Interviewer: The nanobody covers a patch of strands and an acidic loop on a conserved domain protein from Clostridiaceae. Each chain is numbered sequentially, without antibody numbering.

The target: MLVTELVKKIDFNDSCVNKLVYANGTVILSIDLCMWKQREYQDGASELKEVTLRFLNSANYNWDSEKREEDIDYDTIIDITCKEGTVKIVLEDEDVSVLTFECNEVQVD

The starting nanobody, our first baseline: EVQLVESGGGLVQPGGSLRLSCTTSTSIMIIMYTGWYRQAPGKQRELVASILRSGRLNYADSMKGRFTISRDNARNTVFLEMNNLTTEDTAVYYCNAKLLDSDENLYEYWGQGTQVTVSS

Computed backbone of the complex, before any changes:
């Protein structure tokens, strides 16, 4: 699907990232998605859903953080945006991190 | 232009208290992180305490119970209350802030530092 479709459809605020991998032009995020933040959430459904995002054919990857990607441990997603093919992901733990890359296509598992 | 203005340093006797202030000037950027760091002569700069936009606090282990970080969002001001000071707390205290612009680029700023001297 298009990354622009994903960010319009899903509210990622307060969801957590468990793992970040960049390999072979693909950015892979493993997240615990907060289901109560979603417009279509219904009472009785799971509060969290494990989701994997695969950002295909990514370029210009930049991790702006005091810690390494491997040190991500349930970092909170503040925002995911896509502007003119540039994806930005703002994370919080004890500090602020910003992941930036260019990508138009994402797979959601 | 972003500026960080620190105040509240000075000379205090052992067992005394000080309140440091850091005011961040910005009309267009979002303050995501404010941290207090200190550097004593001959030592490396170290984290004292920090506060995230979300309100999450962090304290260096040796500071817990004596130092309190707090925030006044209306004035973009972060405070460090330091109690029961000892001569080992003598250092230059620096404010650090991390801000996002409208494109979510991250920028880091440092204050000029304010001297805290604990001496009898």
């Amino acid at each position: 699907m298009l990354v622009t479709e994903l960010v319009k459809k899903i509210d990622f605020n307060d969801s957590c990232v468990n793992k970040l991998v960049y390999a072979n032009g693909t950015v892979i995020l493993s997240i615990d998605l907060c289901m109560w933040k979603q417009r279509e959430y219904q009472d009785g459904a799971s509060e969290l859903k494990e989701v994997t995002l695969r950002f295909l054919n990514s370029a210009n990857y930049n991790w702006d953080s005091e810690k390494r990607e491997e040190d991500i441990d349930y970092d909170t997603i503040i925002d995911i945006t896509c502007k003119e093919g540039t994806v930005k992901i703002v994370l919080e733990d004890e500090d602020v991190s910003v992941l930036t890359f260019e990508c138009n296509e994402v797979q959601v598992d | 232009e972003v500026q960080l203005v620190e105040s509240g340093g000075g000379l205090v006797q052992p067992g005394g208290s000080l309140r440091l202030s850091c005011t961040t000037s910005t009309s267009i950027m979002i303050i995501m992180y404010t941290g207090w760091y200190r550097q004593a002569p001959g030592k490396q700069r170290e984290l004292v305490a920090s506060i995230l936009r979300s309100g999450r606090l962090n304290y260096a282990d040796s500071m817990k119970g004596r130092f309190t970080i707090s925030r006044d969002n209306a004035r973009n001001t972060v405070f460090l209350e330091m109690n029961n000071l000892t001569t080992e707390d003598t250092a230059v205290y620096y404010c650090n802030a991390k801000l996002l612009d409208s494109d979510e680029n991250l920028y880091e700023y440092w204050g000029q530092g304010t001297q805290v001297t604990v001496s009898s």

What does that surface offer?

Designer: Hydrophobic side chains, including Val90, Val96 and Val98, lie among charged ones such as Lys83, Lys88 and the acidic stretch from Glu92 to Asp95. All structures and outcomes here are computed predictions, so real binding may differ.

Interviewer: Mutations are always in the nanobody. What about arginine in place of Ile30 and alanine in place of Met32, in CDR1? Ile30 has no steady contact; Met32 rests on target Val96.

Designer: Predicted affinity is essentially unchanged, so the baseline stays. Ala32 still reaches Val96 and Arg30 finds no partner, suggesting that methionine's length is dispensable.

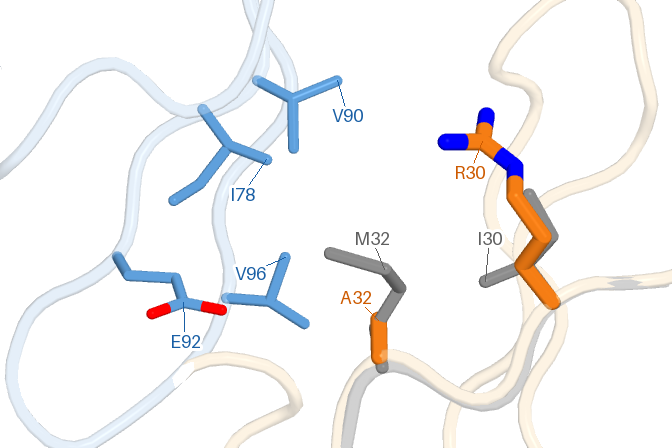
Alanine in place of Met32 and arginine in place of Ile30, with target Val96 and its neighbours (old side chains gray, new orange, target blue). Only one of the repeated predictions is pictured each time, with dashes for its possible hydrogen bonds; some don't hold up in repeat predictions, and the text doesn't count them.

Interviewer: And aspartate in place of Tyr33, which lies against target Asp95?

Designer: That is a large predicted loss, with no reliable pose. Removing the ring and adding negative charge beside an acidic loop may both hurt.

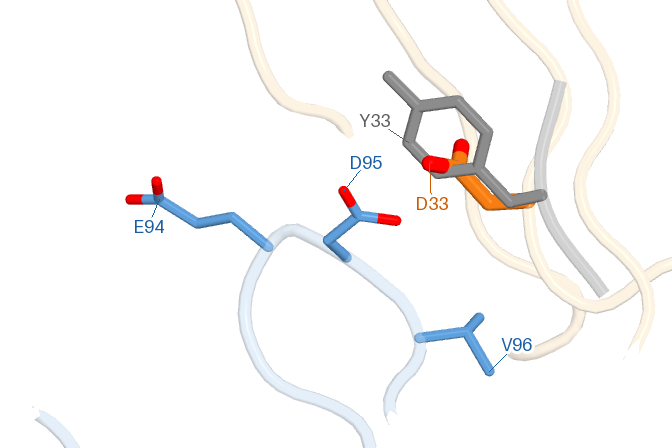
Aspartate in place of Tyr33, overlaid on the baseline pose near target Glu94, Asp95 and Val96.

Interviewer: In CDR2, what about methionine in place of Arg53, which has no steady target contact?

Designer: The modelled interface holds level, and the baseline stays. Met53 only grazes target Ile78 and Glu92, probably too lightly to matter.

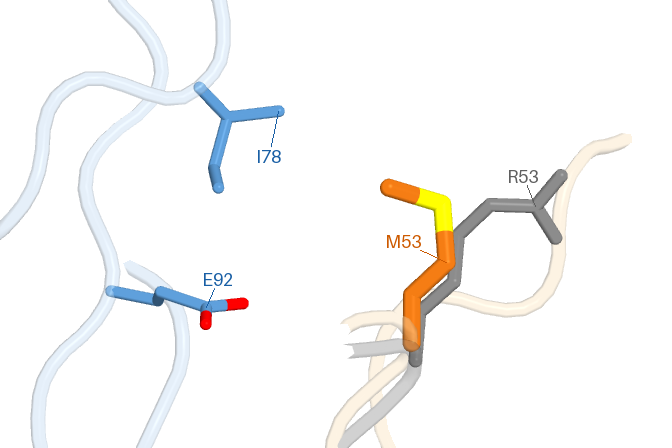
Methionine in place of Arg53, with target Ile78 and Glu92.

Interviewer: Take tryptophan in place of Tyr33, over target Asp95, with histidine in place of Ser102, whose backbone hydrogen-bonds to target Lys83.

Designer: The pair is predicted to weaken binding greatly, and the model cannot place the nanobody confidently. Either larger ring might crowd the interface.

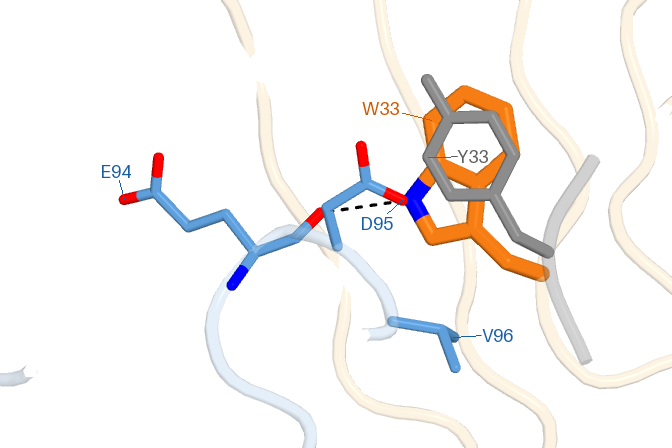
Tryptophan in place of Tyr33, with target Glu94, Asp95 and Val96.

Interviewer: Lys98 in CDR3 forms salt bridges with target Glu66 and Asp95. What does arginine in place of Lys98 do?

Designer: Predicted affinity decreases sharply. Arginine keeps both salt bridges, so the contacts don't explain it.

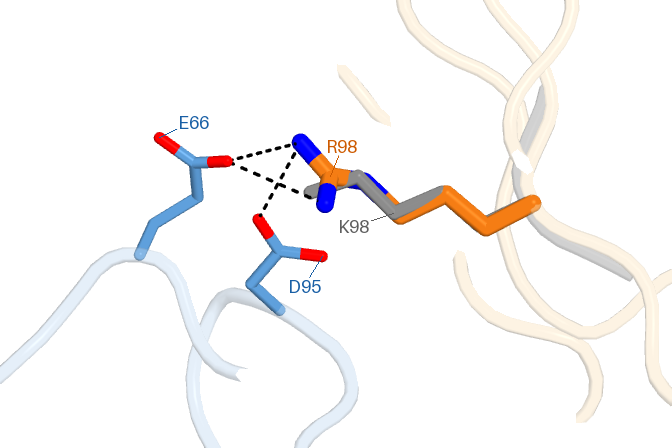
Arginine in place of Lys98, with target Glu66 and Asp95.

Interviewer: How about arginine in place of Ser54, which hydrogen-bonds to target Glu92?

Designer: The modelled interface deteriorates badly, leaving no dependable pose. The charge complements the target, but the spot may only have room for a small hydrogen-bonding group.

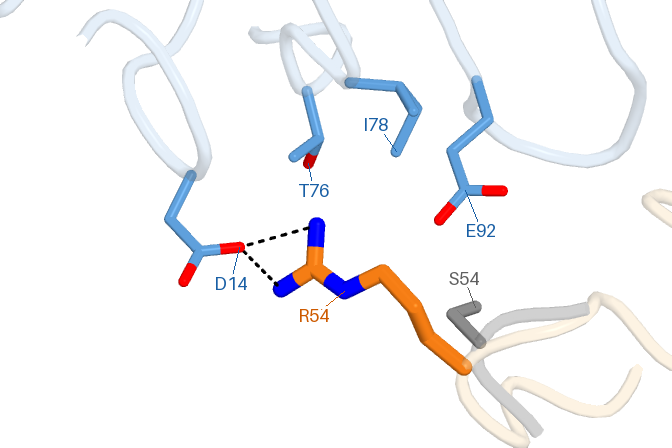
Arginine in place of Ser54, with target Asp14, Thr76, Ile78 and Glu92.

Interviewer: Consider tyrosine in place of Met32, on target Val96, plus isoleucine in place of Leu106, which contacts target Asp64 and Val98.

Designer: Together they bring a large predicted loss and an uncertain pose. Tyrosine's bulk or isoleucine's different branching could be responsible.

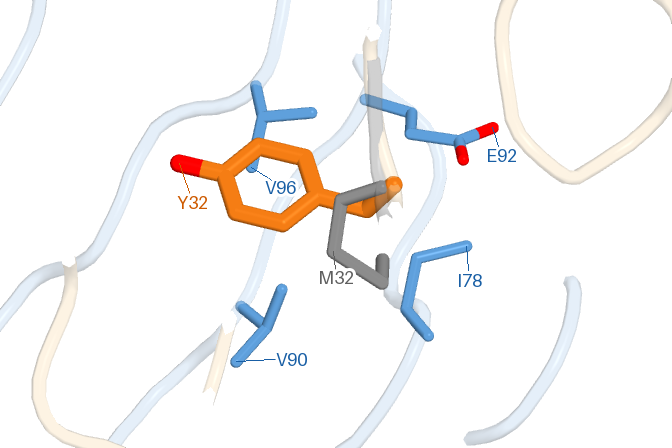
Tyrosine in place of Met32, overlaid on the baseline pose near target Ile78, Val90, Glu92 and Val96.

Interviewer: Leu52 sits against target Glu92, Glu94 and Asp95, and Ser102's backbone bonds to target Lys83. What about arginine in place of Leu52 with aspartate in place of Ser102?

Designer: Predicted affinity decreases steeply, and no trustworthy pose emerges. Both charges look complementary, but they may not make up for disturbed packing. Neither mutation can be singled out.

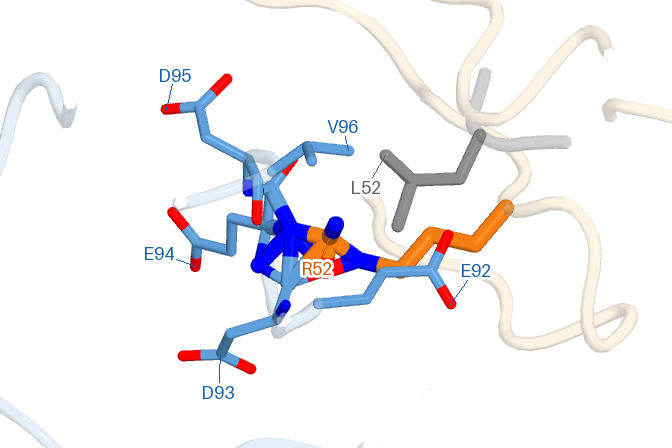
Arginine in place of Leu52, with target Glu92 through Val96.

Interviewer: And alanine in place of Leu52 alone, against those same three acidic residues?

Designer: It is predicted to weaken binding severely, with no settled pose. Leucine probably supplies packing against the loop that a methyl group cannot.

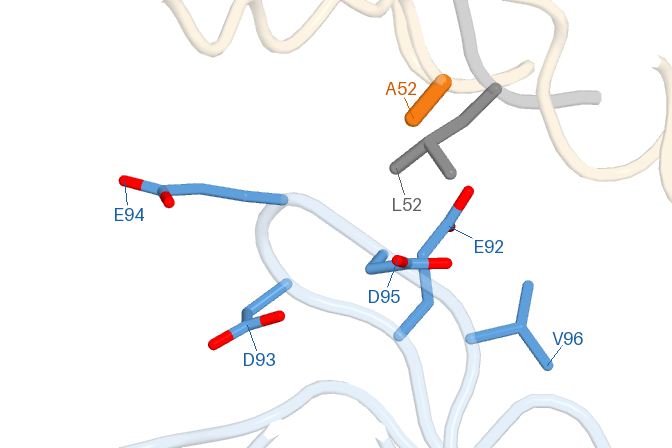
Alanine in place of Leu52, beside target Glu92 through Val96.

Interviewer: Now combine alanine in place of Leu52 with leucine in place of Glu104. That CDR3 glutamate hydrogen-bonds to target Thr81, contacts Lys88 and Val90, and sits near the like-charged Asp79.

Designer: A predicted loss, though milder than with Ala52 alone. Ala52 keeps only target Glu94, and the nanobody's Ser54 loses its bond to Glu92. Leu104 lies against target Asp79, Thr81, Lys88 and Val90 without the repulsion, apparently offsetting some damage.

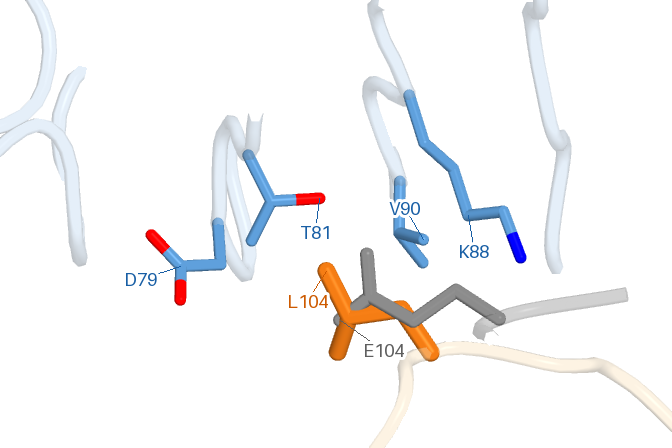
Leucine in place of Glu104, with target Asp79, Thr81, Lys88 and Val90.

Interviewer: What about valine in place of Leu106, which touches target Asp64 and Val98?

Designer: The modelled interface deteriorates greatly, and the pose becomes unreliable. Both valine and the earlier isoleucine branch next to the backbone, so leucine's shape may matter here.

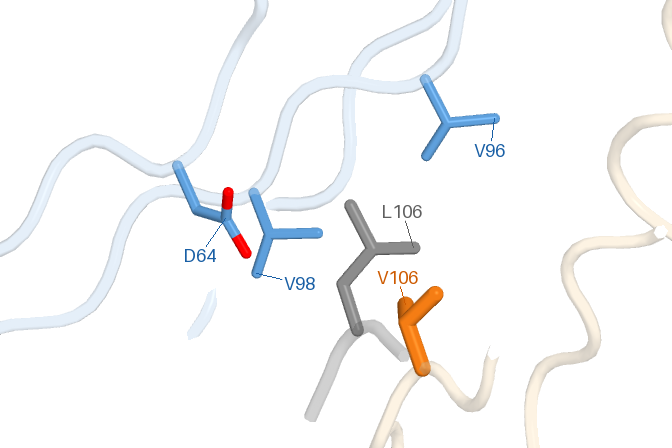
Valine in place of Leu106, with target Asp64, Val96 and Val98.

Interviewer: And alanine in place of Ser50, a CDR2 residue that just brushes target Glu94?

Designer: This is predicted to strengthen binding and becomes the baseline. Ala50 has no steady contact itself, but the nanobody's Ser54 and Asn58 gain backbone-involving hydrogen bonds with target Glu92 and Glu94, and Met32 reaches target Ile78. Dropping the hydroxyl may let CDR2 settle better.

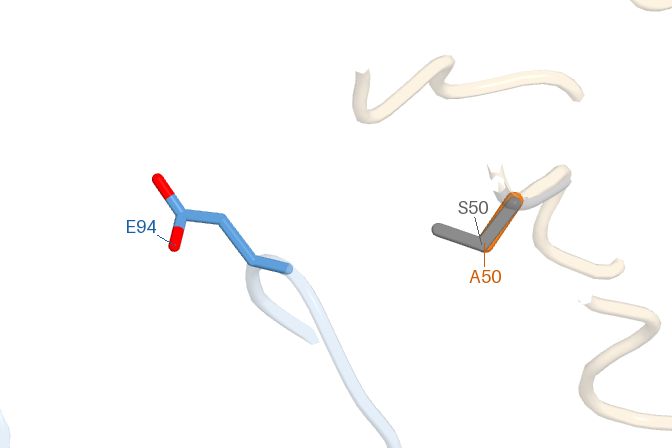
Alanine in place of Ser50, with target Glu94.

Interviewer: On that baseline, take alanine in place of Met32, which contacts target Ile78 and Val96, and leucine in place of Glu104, which touches target Thr81 and Val90 near Asp79.

Designer: Predicted affinity increases, and both mutations carry forward. Leu104 spreads across target Asp79, Ile80, Thr81, Lys88 and Val90, while Ala32 makes only faint contacts. The nanobody's Arg56 gains hydrogen bonds to target Tyr74 and Thr76, though Lys98 loses Glu66. Trading repulsion for packing at 104 is a plausible reason, but this variant doesn't isolate it.

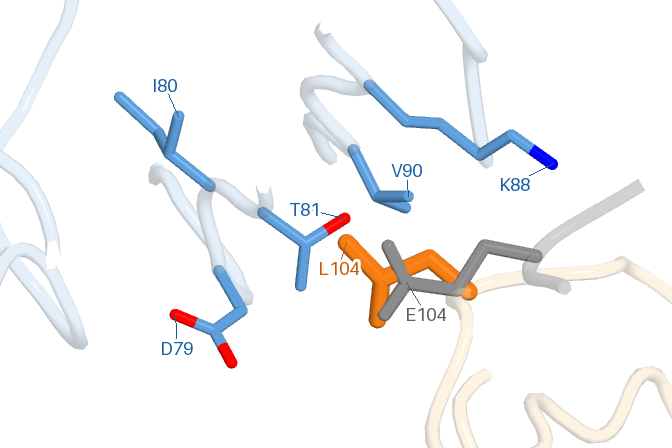
Leucine in place of Glu104, with target Asp79, Ile80, Thr81, Lys88 and Val90.

Interviewer: What of arginine in place of Leu52, against the target's acidic loop, with aspartate in place of Asn105, which hydrogen-bonds to target Lys88?

Designer: A large predicted loss, without a convincing pose. Both variants containing Arg52 fare this way, which casts suspicion on it, although it never appears alone.

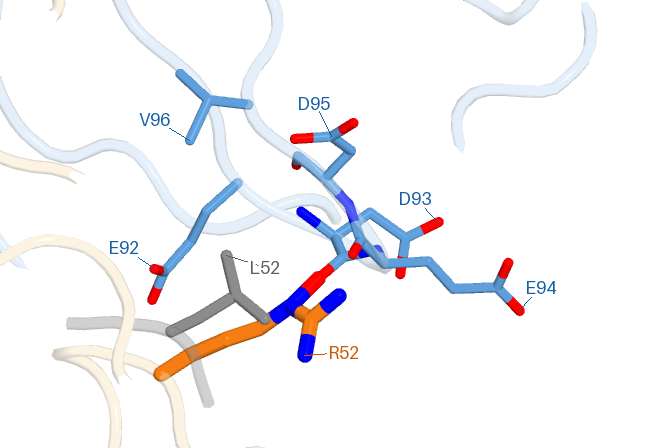
Arginine in place of Leu52, facing target Glu92 through Val96.

Interviewer: Arg53's backbone now hydrogen-bonds to target Glu92. How does methionine in place of Arg53 fare here?

Designer: Predicted affinity hardly moves, so Arg53 stays. Met53 rests on target Ile78, but the nanobody's Leu100 loses that same contact, so the changes may cancel.

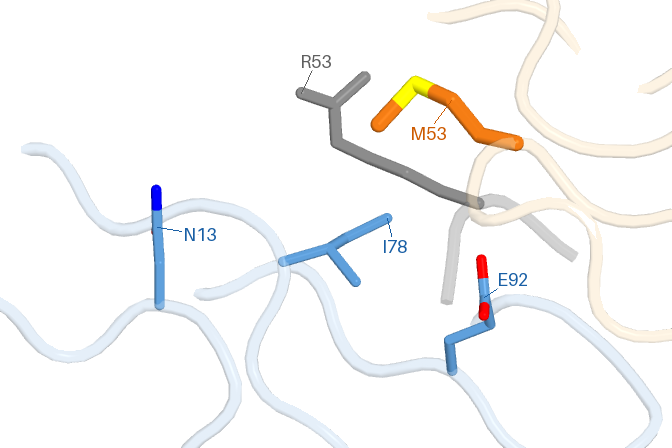
Methionine in place of Arg53, with target Asn13, Ile78 and Glu92.

Interviewer: And tyrosine in place of Asn58, which touches target Glu94 and hydrogen-bonds to its backbone?

Designer: It is predicted to weaken binding. The ring still contacts Glu94, but the hydrogen bond disappears, which likely outweighs gains elsewhere.

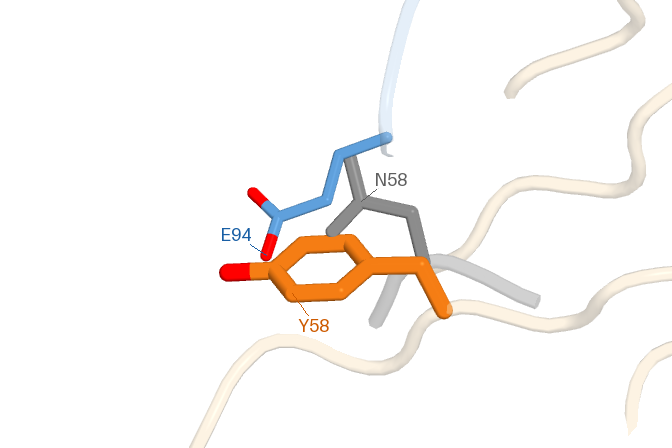
Tyrosine in place of Asn58, with target Glu94.

Interviewer: What about phenylalanine in place of both Tyr33, on target Asp95, and Leu52, on target Glu92, Glu94 and Asp95?

Designer: The modelled interface deteriorates markedly. Phe52 touches everything from target Glu92 to Val96, but Phe33 leaves Asp95 and the nanobody's Asn58 loses Glu94. Extra bulk or the missing hydroxyl may shift the fit.

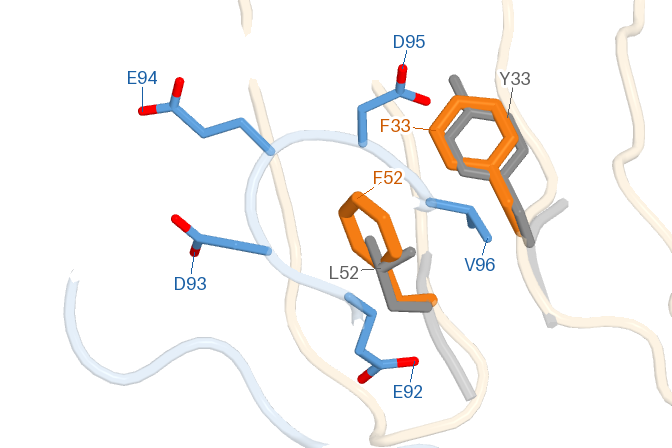
Phenylalanine in place of Leu52 and Tyr33, with target Glu92 through Val96.

Interviewer: Which design comes out best?

Designer: The one with alanine in place of Met32 and Ser50, and leucine in place of Glu104. It shows a large predicted gain over the start, with a confidently modelled interface.

Its sequence: EVQLVESGGGLVQPGGSLRLSCTTSTSIMIIAYTGWYRQAPGKQRELVAAILRSGRLNYADSMKGRFTISRDNARNTVFLEMNNLTTEDTAVYYCNAKLLDSDLNLYEYWGQGTQVTVSS

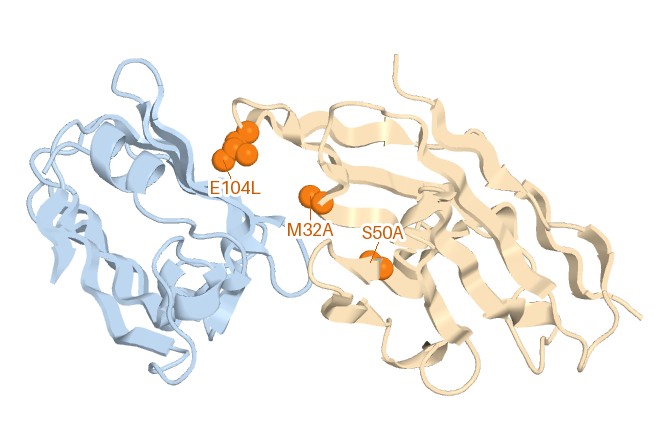
The whole final complex, with the target pale blue, the nanobody pale orange and changed side chains as orange spheres.

Interviewer: So what does this target want from a binder?

Designer: Around its acidic loop, the predictions favor a close fit: the nanobody's Tyr33 and Leu52 for packing, Ser54 and Asn58 for hydrogen bonds, and Lys98 for a salt bridge to target Asp95. Along the strands, they favor leucines at nanobody positions 100, 104 and 106, covering target Ile78, Val90, Val96 and Val98, with Asp103 and Asn105 meeting target Lys83 and Lys88. Alanine suits position 50 and suffices at 32, while 53 accepts arginine or methionine.

They argue against shortening Leu52 or Leu106, putting aspartate at 33 or tyrosine at 58, and probably against an acid facing target Asp79. Above all, they discourage adding arginine simply because the target is acidic: every variant placing it at 52, 54 or 98 brings a large predicted loss.